Side-chain substitutions in a minibinder against ATP synthase mitochondrial F1 complex assembly factor 1

A binder at this site has to satisfy the backbone hydrogen bonds of an exposed β-strand, cover the nonpolar side chains beside it and accommodate a rim of mixed charges. The target is ATP synthase mitochondrial F1 complex assembly factor 1 from Pentapetalae, possibly a single domain of it. All structures and binding effects here are model predictions, and experiments might show otherwise.

Target sequence: MKYIPGKVVINKSKECEDGTGMVFTSMDSTDIFVIPLWRGSGYTTMFVQVQTPHMVSTGLEDYKARGTQAAPYFIVSFYTEFAESKDLVLIRGDVVFTSKLTDSEAKWLLEAAQSFYLNDARYKLVERFKRQTHDFEFKDVLQVLDMPIL

Starting binder sequence: QSKPFAILYRVPKEIIKALKKAKSPRDYFILGILGERAKDLSKEELEELKEFVKKKGWDDEEEALKQLEEIYEEGLKEREQ

Co-folded model of the target and the binder:
């Protein structure tokens, strides 16, 4: 069905392509955040869910409408099997809803998400969104990304 | 339908050791900042990565293998210049 406790299920590419098999739990094991994607005259907001070793992105409006049934737009998987032996990490990105997100937008989104997790000041916004949502202001995200406050 | 894209990082051993105990999403993203794009992939490493991909059974296996070859070939071109 559409609920799988405690994890994201990443199956064969066909399931990722049609969006079935991607279900996030409502438990506190999943990090969530919102990242604006600039599109010329404005932005659309992406809902980003991170549950290791995966990151899944969908449109915020789609998530509000469908919850855990919202189709993913972009799935990132980290493969660390060669980390100890070869110092190599393989990252696979899949833009699975191409009418909603281009390859270049997806690569930018991954880099933006990384910056929110690695930069201490930006990471405080991630923590605030997840744990102190009433204190969260989206304008702070726009500011750190140097985007117009609309 | 989209094609997957692959990114391959060479990550310092000190970071790898620290991440052995990592359990959070933040720790995984460290790999993308503190690693560098792998430009020094050996032929042996390429073949091992290809075998790893083949074992995954992905529907787009041919494209994934092609991207690993491209990473290897780009590294060779940079080392020969």
């Amino acid at each position: 069905m559409k609920y799988i406790p405690g994890k994201v299920v990443i199956n064969k590419s066909k399931e990722c392509e049609d969006g079935t098999g991607m279900v996030f739990t409502s438990m506190d094991s999943t990090d969530i955040f919102v990242i604006p994607l600039w599109r010329g005259s404005g932005y659309t907001t992406m809902f980003v869910q991170v549950q290791t070793p995966h990151m899944v992105s969908t449109g915020l409006e789609d998530y509000k409408a469908r919850g855990t049934q919202a189709a993913p737009y972009f799935i990132v998987s980290f493969y660390t099997e060669f980390a100890e032996s070869k110092d190599l990490v393989l990252i696979r990105g899949d833009v699975v809803f191409t009418s909603k997100l281009t390859d270049s937008e997806a690569k930018w989104l991954l880099e933006a998400a990384q910056s929110f997790y690695l930069n201490d000041a930006r990471y405080k916004l991630v923590e605030r969104f997840k744990r102190q949502t009433h204190d969260f202001e989206f304008k702070d995200v726009l500011q750190v990304l140097d985007m117009p406050i609309l | 339908q989209s094609k997957p894209f692959a990114i391959l990082y060479r990550v310092p051993k000190e970071i790898i050791k620290a991440l052995k105990k990592a359990k959070s999403p933040r720790d995984y993203f460290i790999l993308g900042i503190l690693g560098e794009r792998a430009k020094d992939l050996s032929k042996e490493e390429l073949e091992e990565l290809k075998e790893f991909v083949k074992k995954k059974g992905w529907d787009d296996e041919e494209e994934a293998l092609k991207q690993l070859e491209e990473i290897y070939e780009e590294g060779l071109k940079e080392r020969e210049q």

The 81-residue binder pairs its strand with the target's, rests its second helix near target Phe78 and Tyr117, and lays its third helix against target Tyr79, Phe82 and Lys86. Each candidate carries substitutions in the parent sequence, the best binder so far, which is initially the starting design.

Arginine 10 to threonine, with leucine 41 to proline, is predicted to be strongly deleterious. In the parent, the strand residue Arg10 hydrogen-bonds to the backbone of target Lys86 and lies against target Asp87 and Leu88, while the loop residue Leu41 only grazes that leucine. The candidate cannot be placed reliably on the target, and neither substitution can be singled out.

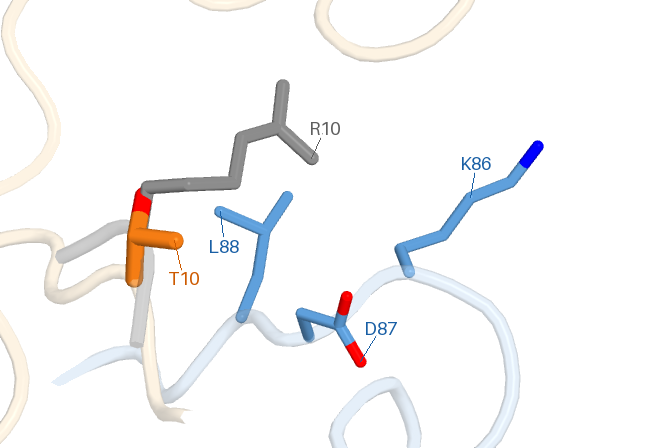
Arginine 10 to threonine near target Lys86, Asp87 and Leu88, with the old side chain gray, the new one orange and target residues blue. Dashes in these pictures mark polar contacts in a single prediction; the text goes by what most predictions agree on, which may be fewer bonds.

Computed binding drops sharply with leucine 41 to phenylalanine and glutamate 44 to phenylalanine. Binder Phe41 finds no stable partner, Phe44 in the third helix only brushes target Lys86, and binder Leu31 loses target Val89. Two large rings may be costly where the target offers little to bury them.

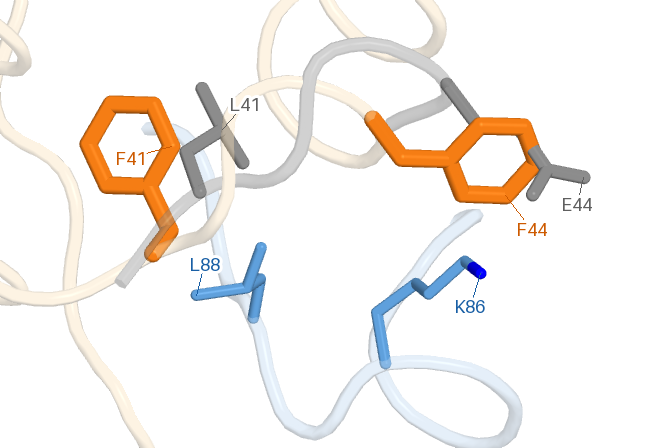
Leucine 41 and glutamate 44, each to phenylalanine, with target Lys86 and Leu88.

Isoleucine 30 to tryptophan, in the second helix, is predicted to be neutral. Both side chains rest against target Leu118, and the larger ring reaches nothing new. The parent keeps isoleucine.

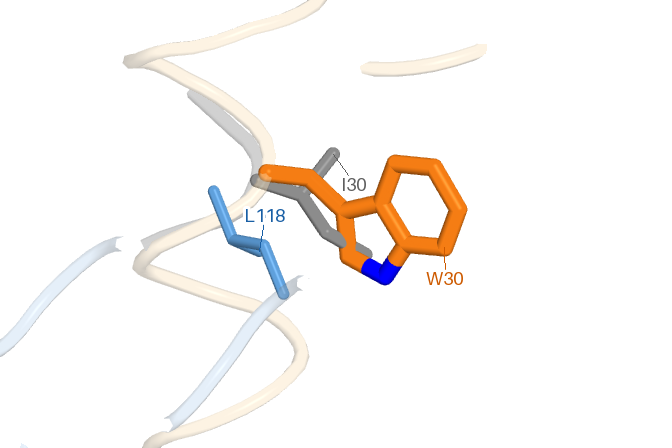
Isoleucine 30 to tryptophan, with target Leu118.

Combining tyrosine 28 to valine with glutamate 45 to tyrosine greatly lowers computed binding. In the second helix, Val28 retains target Thr52 but gives up target Pro53 and Phe78. In the third, Tyr45 still meets target Lys86, without a complementary charge. Either change could be responsible.

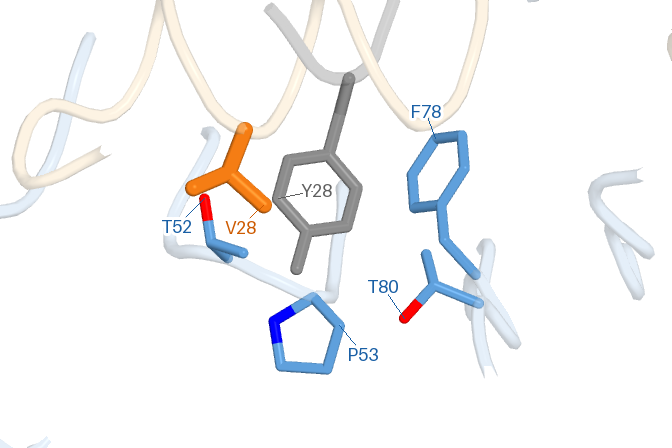
Tyrosine 28 to valine, with target Thr52, Pro53, Phe78 and Thr80.

Tyrosine 28 to serine leaves computed binding essentially unchanged and is not retained. Like valine, serine keeps target Thr52 and loses target Pro53 and Phe78. The ring thus appears dispensable, which casts suspicion on binder Tyr45 in the preceding candidate, although valine could carry its own cost in a helix.

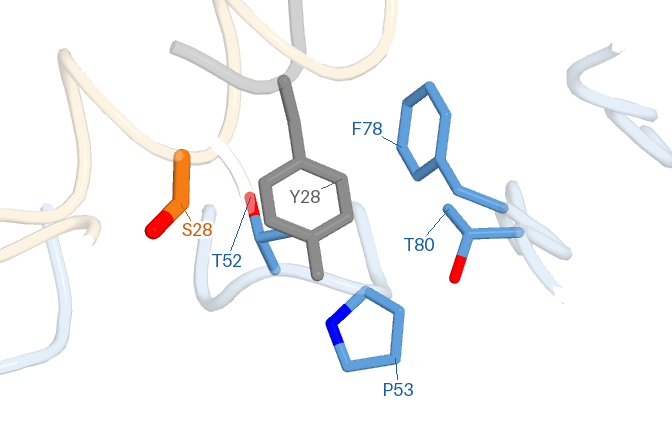
Tyrosine 28 to serine, with target Thr52, Pro53, Phe78 and Thr80.

Proline 4 to arginine, with lysine 56 to leucine, is predicted to be neutral. On the binder strand, Arg4 forms a salt bridge with target Asp94 but approaches the like-charged target Arg92, so attraction and repulsion may cancel. Leu56 preserves the third helix's contact with target Tyr79. Neither is carried forward.

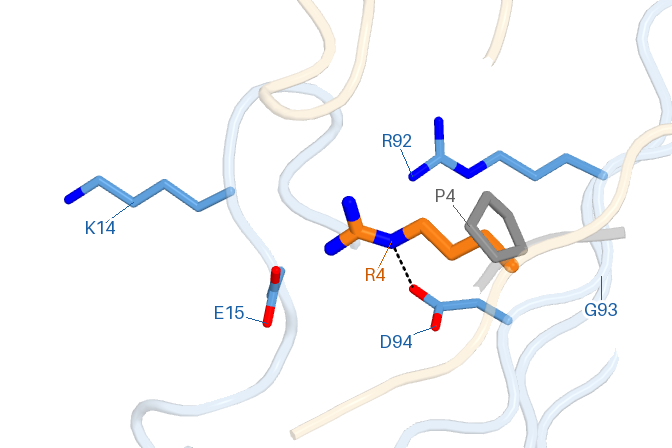
Proline 4 to arginine, with target Arg92, Gly93 and Asp94.

With arginine 10 to histidine, computed binding goes down steeply. Histidine still touches target Leu88 but loses target Asp87 and the hydrogen bond to the target Lys86 backbone. The shorter side chain probably cannot reach the carbonyl that arginine engages.

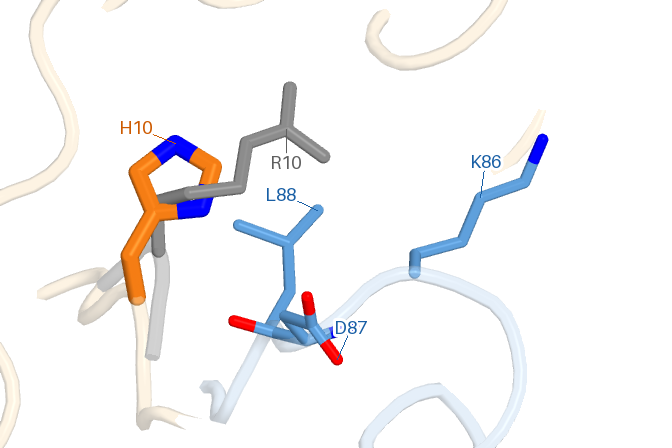
Arginine 10 to histidine, with target Lys86, Asp87 and Leu88.

Glutamate 45 to lysine is predicted to be highly deleterious. Glutamate lies against target Lys86, whereas lysine only skims that residue and target Leu88, and binder Arg10 loses its hydrogen bond to the target backbone. Together with the Tyr45 candidate, this suggests that target Lys86 favors an acidic neighbor.

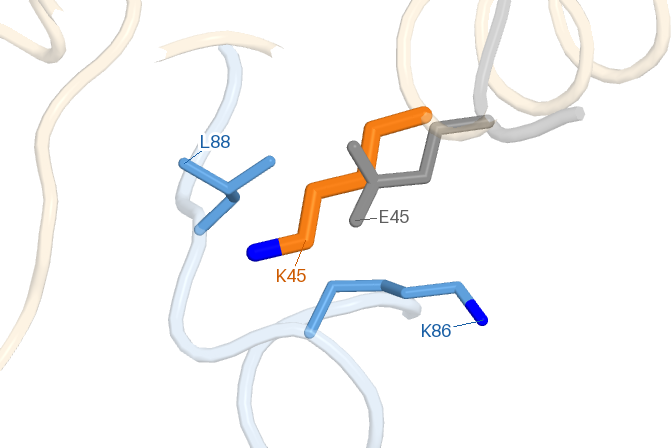
Glutamate 45 to lysine, with target Lys86 and Leu88.

Proline 4 to asparagine, with tyrosine 9 to asparagine, is predicted to be beneficial, and both enter the parent sequence. Position 4 shifts from target Arg92 to Asp94, while Asn9 keeps the backbone pairing with target Val89 and leaves target Ile91. Binder Gln1 and Lys3 gain hydrogen bonds to target Thr98 and Val95, and binder Lys56 gains a salt bridge to target Glu81 as Lys13 loses one to target Asp87. Longer strand pairing might contribute, but this candidate does not separate the substitutions.

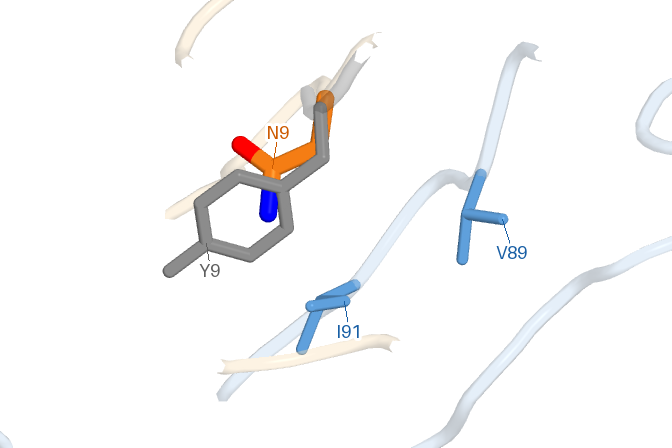
Tyrosine 9 to asparagine, with target Val89 and Ile91.

Arginine 10 to isoleucine, with tyrosine 28 to phenylalanine, sends computed binding far down. Binder Phe28 extends its contacts from target Thr52 to Pro53, Phe78 and Thr80, but the Ile10 side chain cannot hydrogen-bond to target Lys86. Given the histidine result, position 10 is the likelier cause.

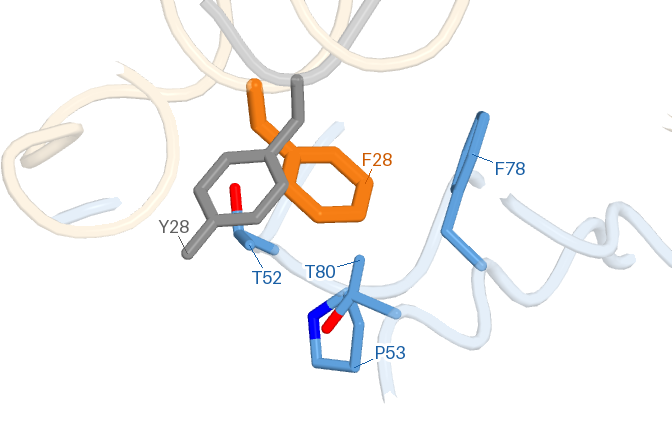
Tyrosine 28 to phenylalanine, with target Thr52, Pro53, Phe78 and Thr80.

Alanine 6 to leucine, with leucine 34 to isoleucine, raises computed binding, and both are carried forward. On the strand, Ala6 hardly reaches the target, whereas Leu6 settles against target Leu90 and Arg92. In a loop, Ile34 makes a faint new contact with target Leu118, and binder Phe52 also gains target Leu90. Better nonpolar burial is a plausible explanation for the pair's effect.

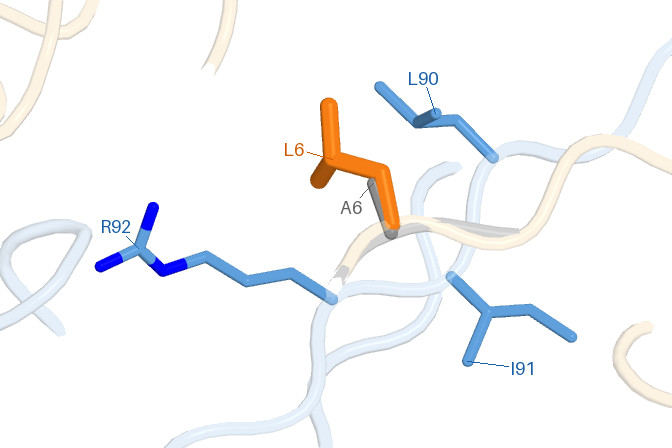
Alanine 6 to leucine, with target Leu90, Ile91 and Arg92.

The reversion of asparagine 4 to proline is predicted to be neutral, so Asn4 stays. Both residues touch target Arg92 in this background. Binder Gln1 and Lys3 lose their hydrogen bonds at no evident cost, suggesting that the earlier gain owes more to position 9 than to longer strand pairing.

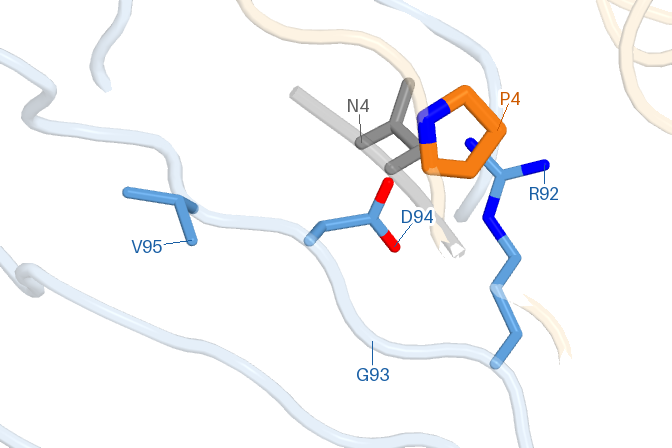
Asparagine 4 to proline, with target Arg92, Gly93, Asp94 and Val95.

Leucine 68 to tyrosine, in the fourth helix, lowers computed binding. Tyrosine makes fuller contact with target Leu90, but binder Ile33 and Glu48 lose target Phe78 and Phe82, respectively. The ring may disturb neighboring packing, although the contacts do not establish a cause.

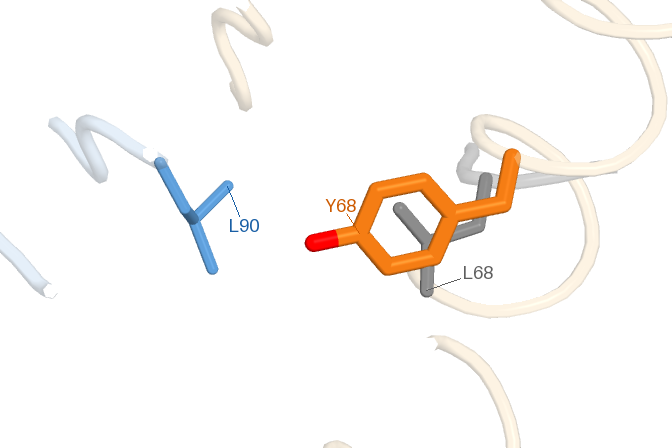
Leucine 68 to tyrosine, with target Leu90.

For arginine 26 to lysine, in the second helix, computed binding holds steady and the parent is unchanged. Lysine stays against target Tyr117 but loses the hydrogen bond to its backbone, the contact with target Tyr123 and the salt bridge to target Asp120. These interactions apparently add little, perhaps because water competes for the polar groups.

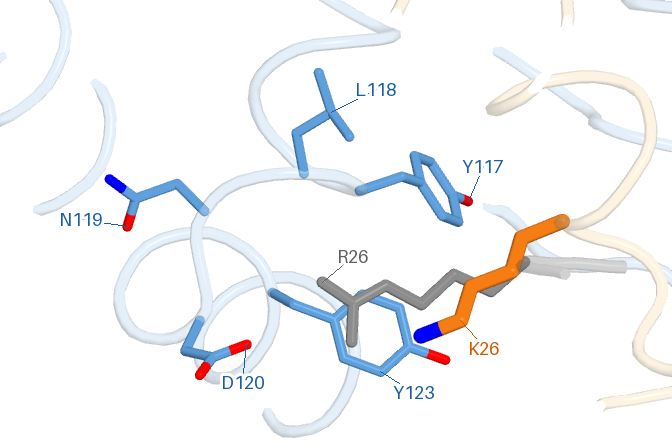
Arginine 26 to lysine, with target Tyr117, Asp120 and Tyr123.

Asparagine 9 to valine is predicted to be neutral and is not adopted. The backbone hydrogen bond to target Val89 persists, and valine adds nonpolar contact with that residue. Since a polar and a nonpolar side chain serve equally, the earlier benefit may come from removing the bulky tyrosine.

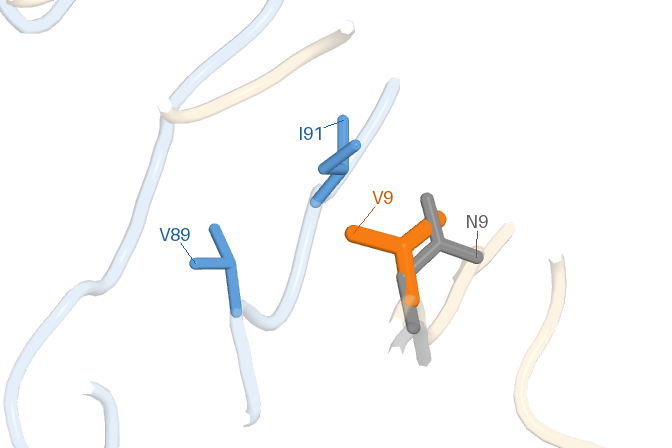
Asparagine 9 to valine, with target Val89 and Ile91.

Arginine 10 to lysine, with tryptophan 58 to glutamine, is predicted to be deleterious. Lys10 preserves the hydrogen bond to target Lys86 and trades target Leu88 for Asp87. In a loop, Gln58 replaces ring contact with target Tyr79 by a hydrogen bond and still touches target Arg92, which loses its salt bridge to binder Asp60. The bond retained by lysine may explain why the loss is smaller than in other candidates lacking Arg10, but either substitution could cause it.

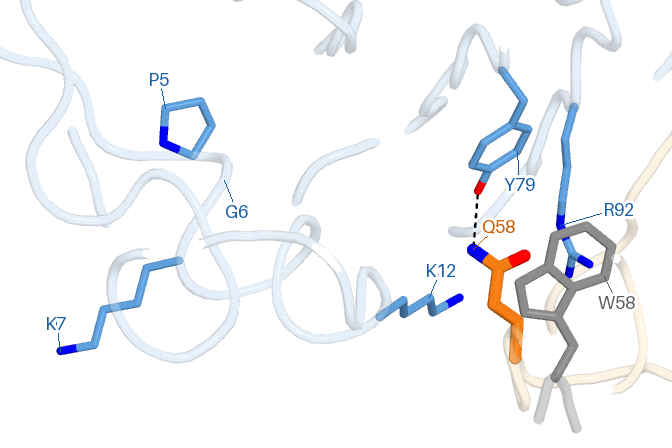
Tryptophan 58 to glutamine, with target Pro5, Tyr79 and Arg92.

Lysine 56 to leucine, now alone, has no appreciable effect on computed binding and is not kept. Either side chain lies against target Tyr79, which suggests that this contact depends more on hydrocarbon than on charge.

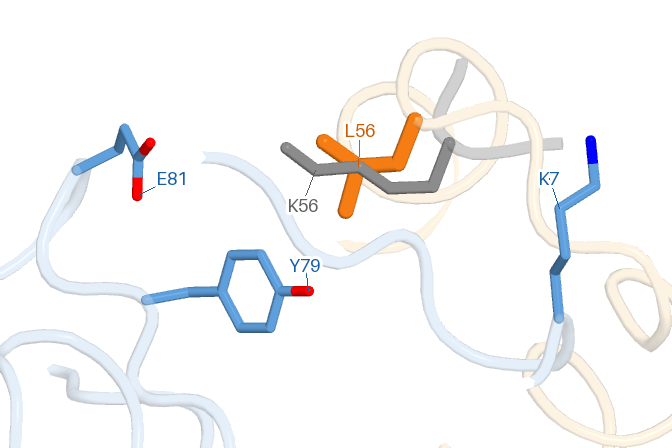
Lysine 56 to leucine, with target Lys7, Tyr79 and Glu81.

With isoleucine 33 to serine, computed binding goes up, and Ser33 joins the parent sequence. This second-helix position keeps target Gln114 and releases target Phe78 and Leu118, while binder Ile34 closes on that leucine. A smaller residue may let its neighbor seat better, but the same Ile34 contact appears in neutral candidates, so the contacts do not fully explain the gain.

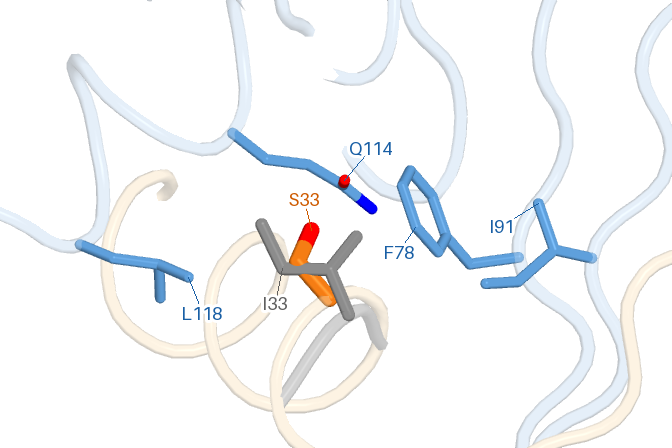
Isoleucine 33 to serine, with target Phe78, Ile91, Gln114 and Leu118.

Phenylalanine 5 to leucine, with phenylalanine 52 to isoleucine, is predicted to be deleterious. On the strand, Leu5 keeps its backbone bond to target Gly93 but no longer reaches target Phe74 or Lys107. In the third helix, Ile52 retains target Phe82 and loses target Tyr79, Glu81 and Leu90. Reduced coverage by the smaller side chains probably matters, at one or both positions.

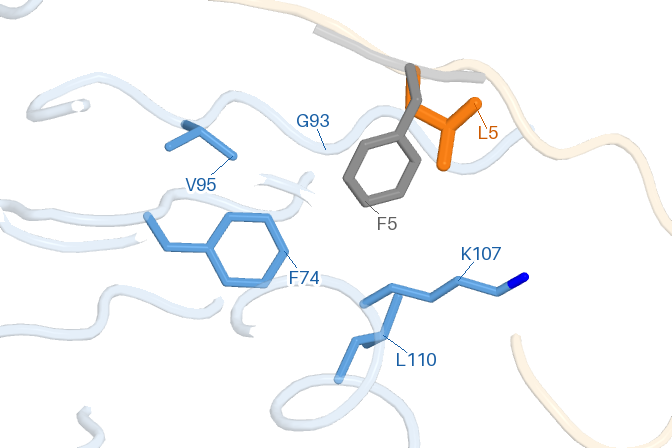
Phenylalanine 5 to leucine, with target Phe74, Gly93 and Lys107.

The best design carries Asn4, Leu6, Asn9, Ser33 and Ile34. Its computed binding is far better than that of the starting design, and its interface is modelled with confidence.

Final binder sequence: QSKNFLILNRVPKEIIKALKKAKSPRDYFILGSIGERAKDLSKEELEELKEFVKKKGWDDEEEALKQLEEIYEEGLKEREQ

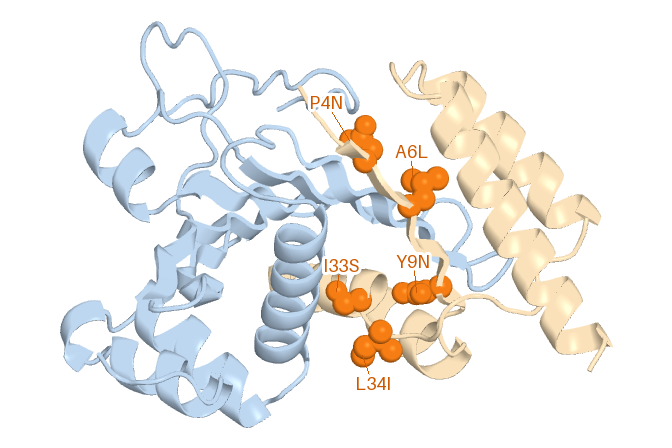
The final complex, with the target pale blue, the binder pale orange and side chains that differ from the start as orange spheres.

The predictions favor a binder strand paired with the target backbone from Asp87 to Gly93, with a long hydrogen-bond donor at binder position 10, preferably arginine, and an acidic residue at position 45, both directed at target Lys86. They also favor keeping binder Phe5, Phe52 and Trp58 and pairing Leu6 with Ile34, although that evidence comes from double substitutions. Compact side chains appear to suit binder positions 9 and 33. Binder Phe29 sits among target Val50, Met55, Phe78 and Tyr117, but its contribution is untested. Binder positions 4, 26, 28, 30 and 56 each tolerate at least one replacement without predicted gain. The models disfavor short residues at position 10, positive charge at 45, paired phenylalanines at 41 and 44, and tyrosine at 68, where closer contact with the target comes with weaker computed binding.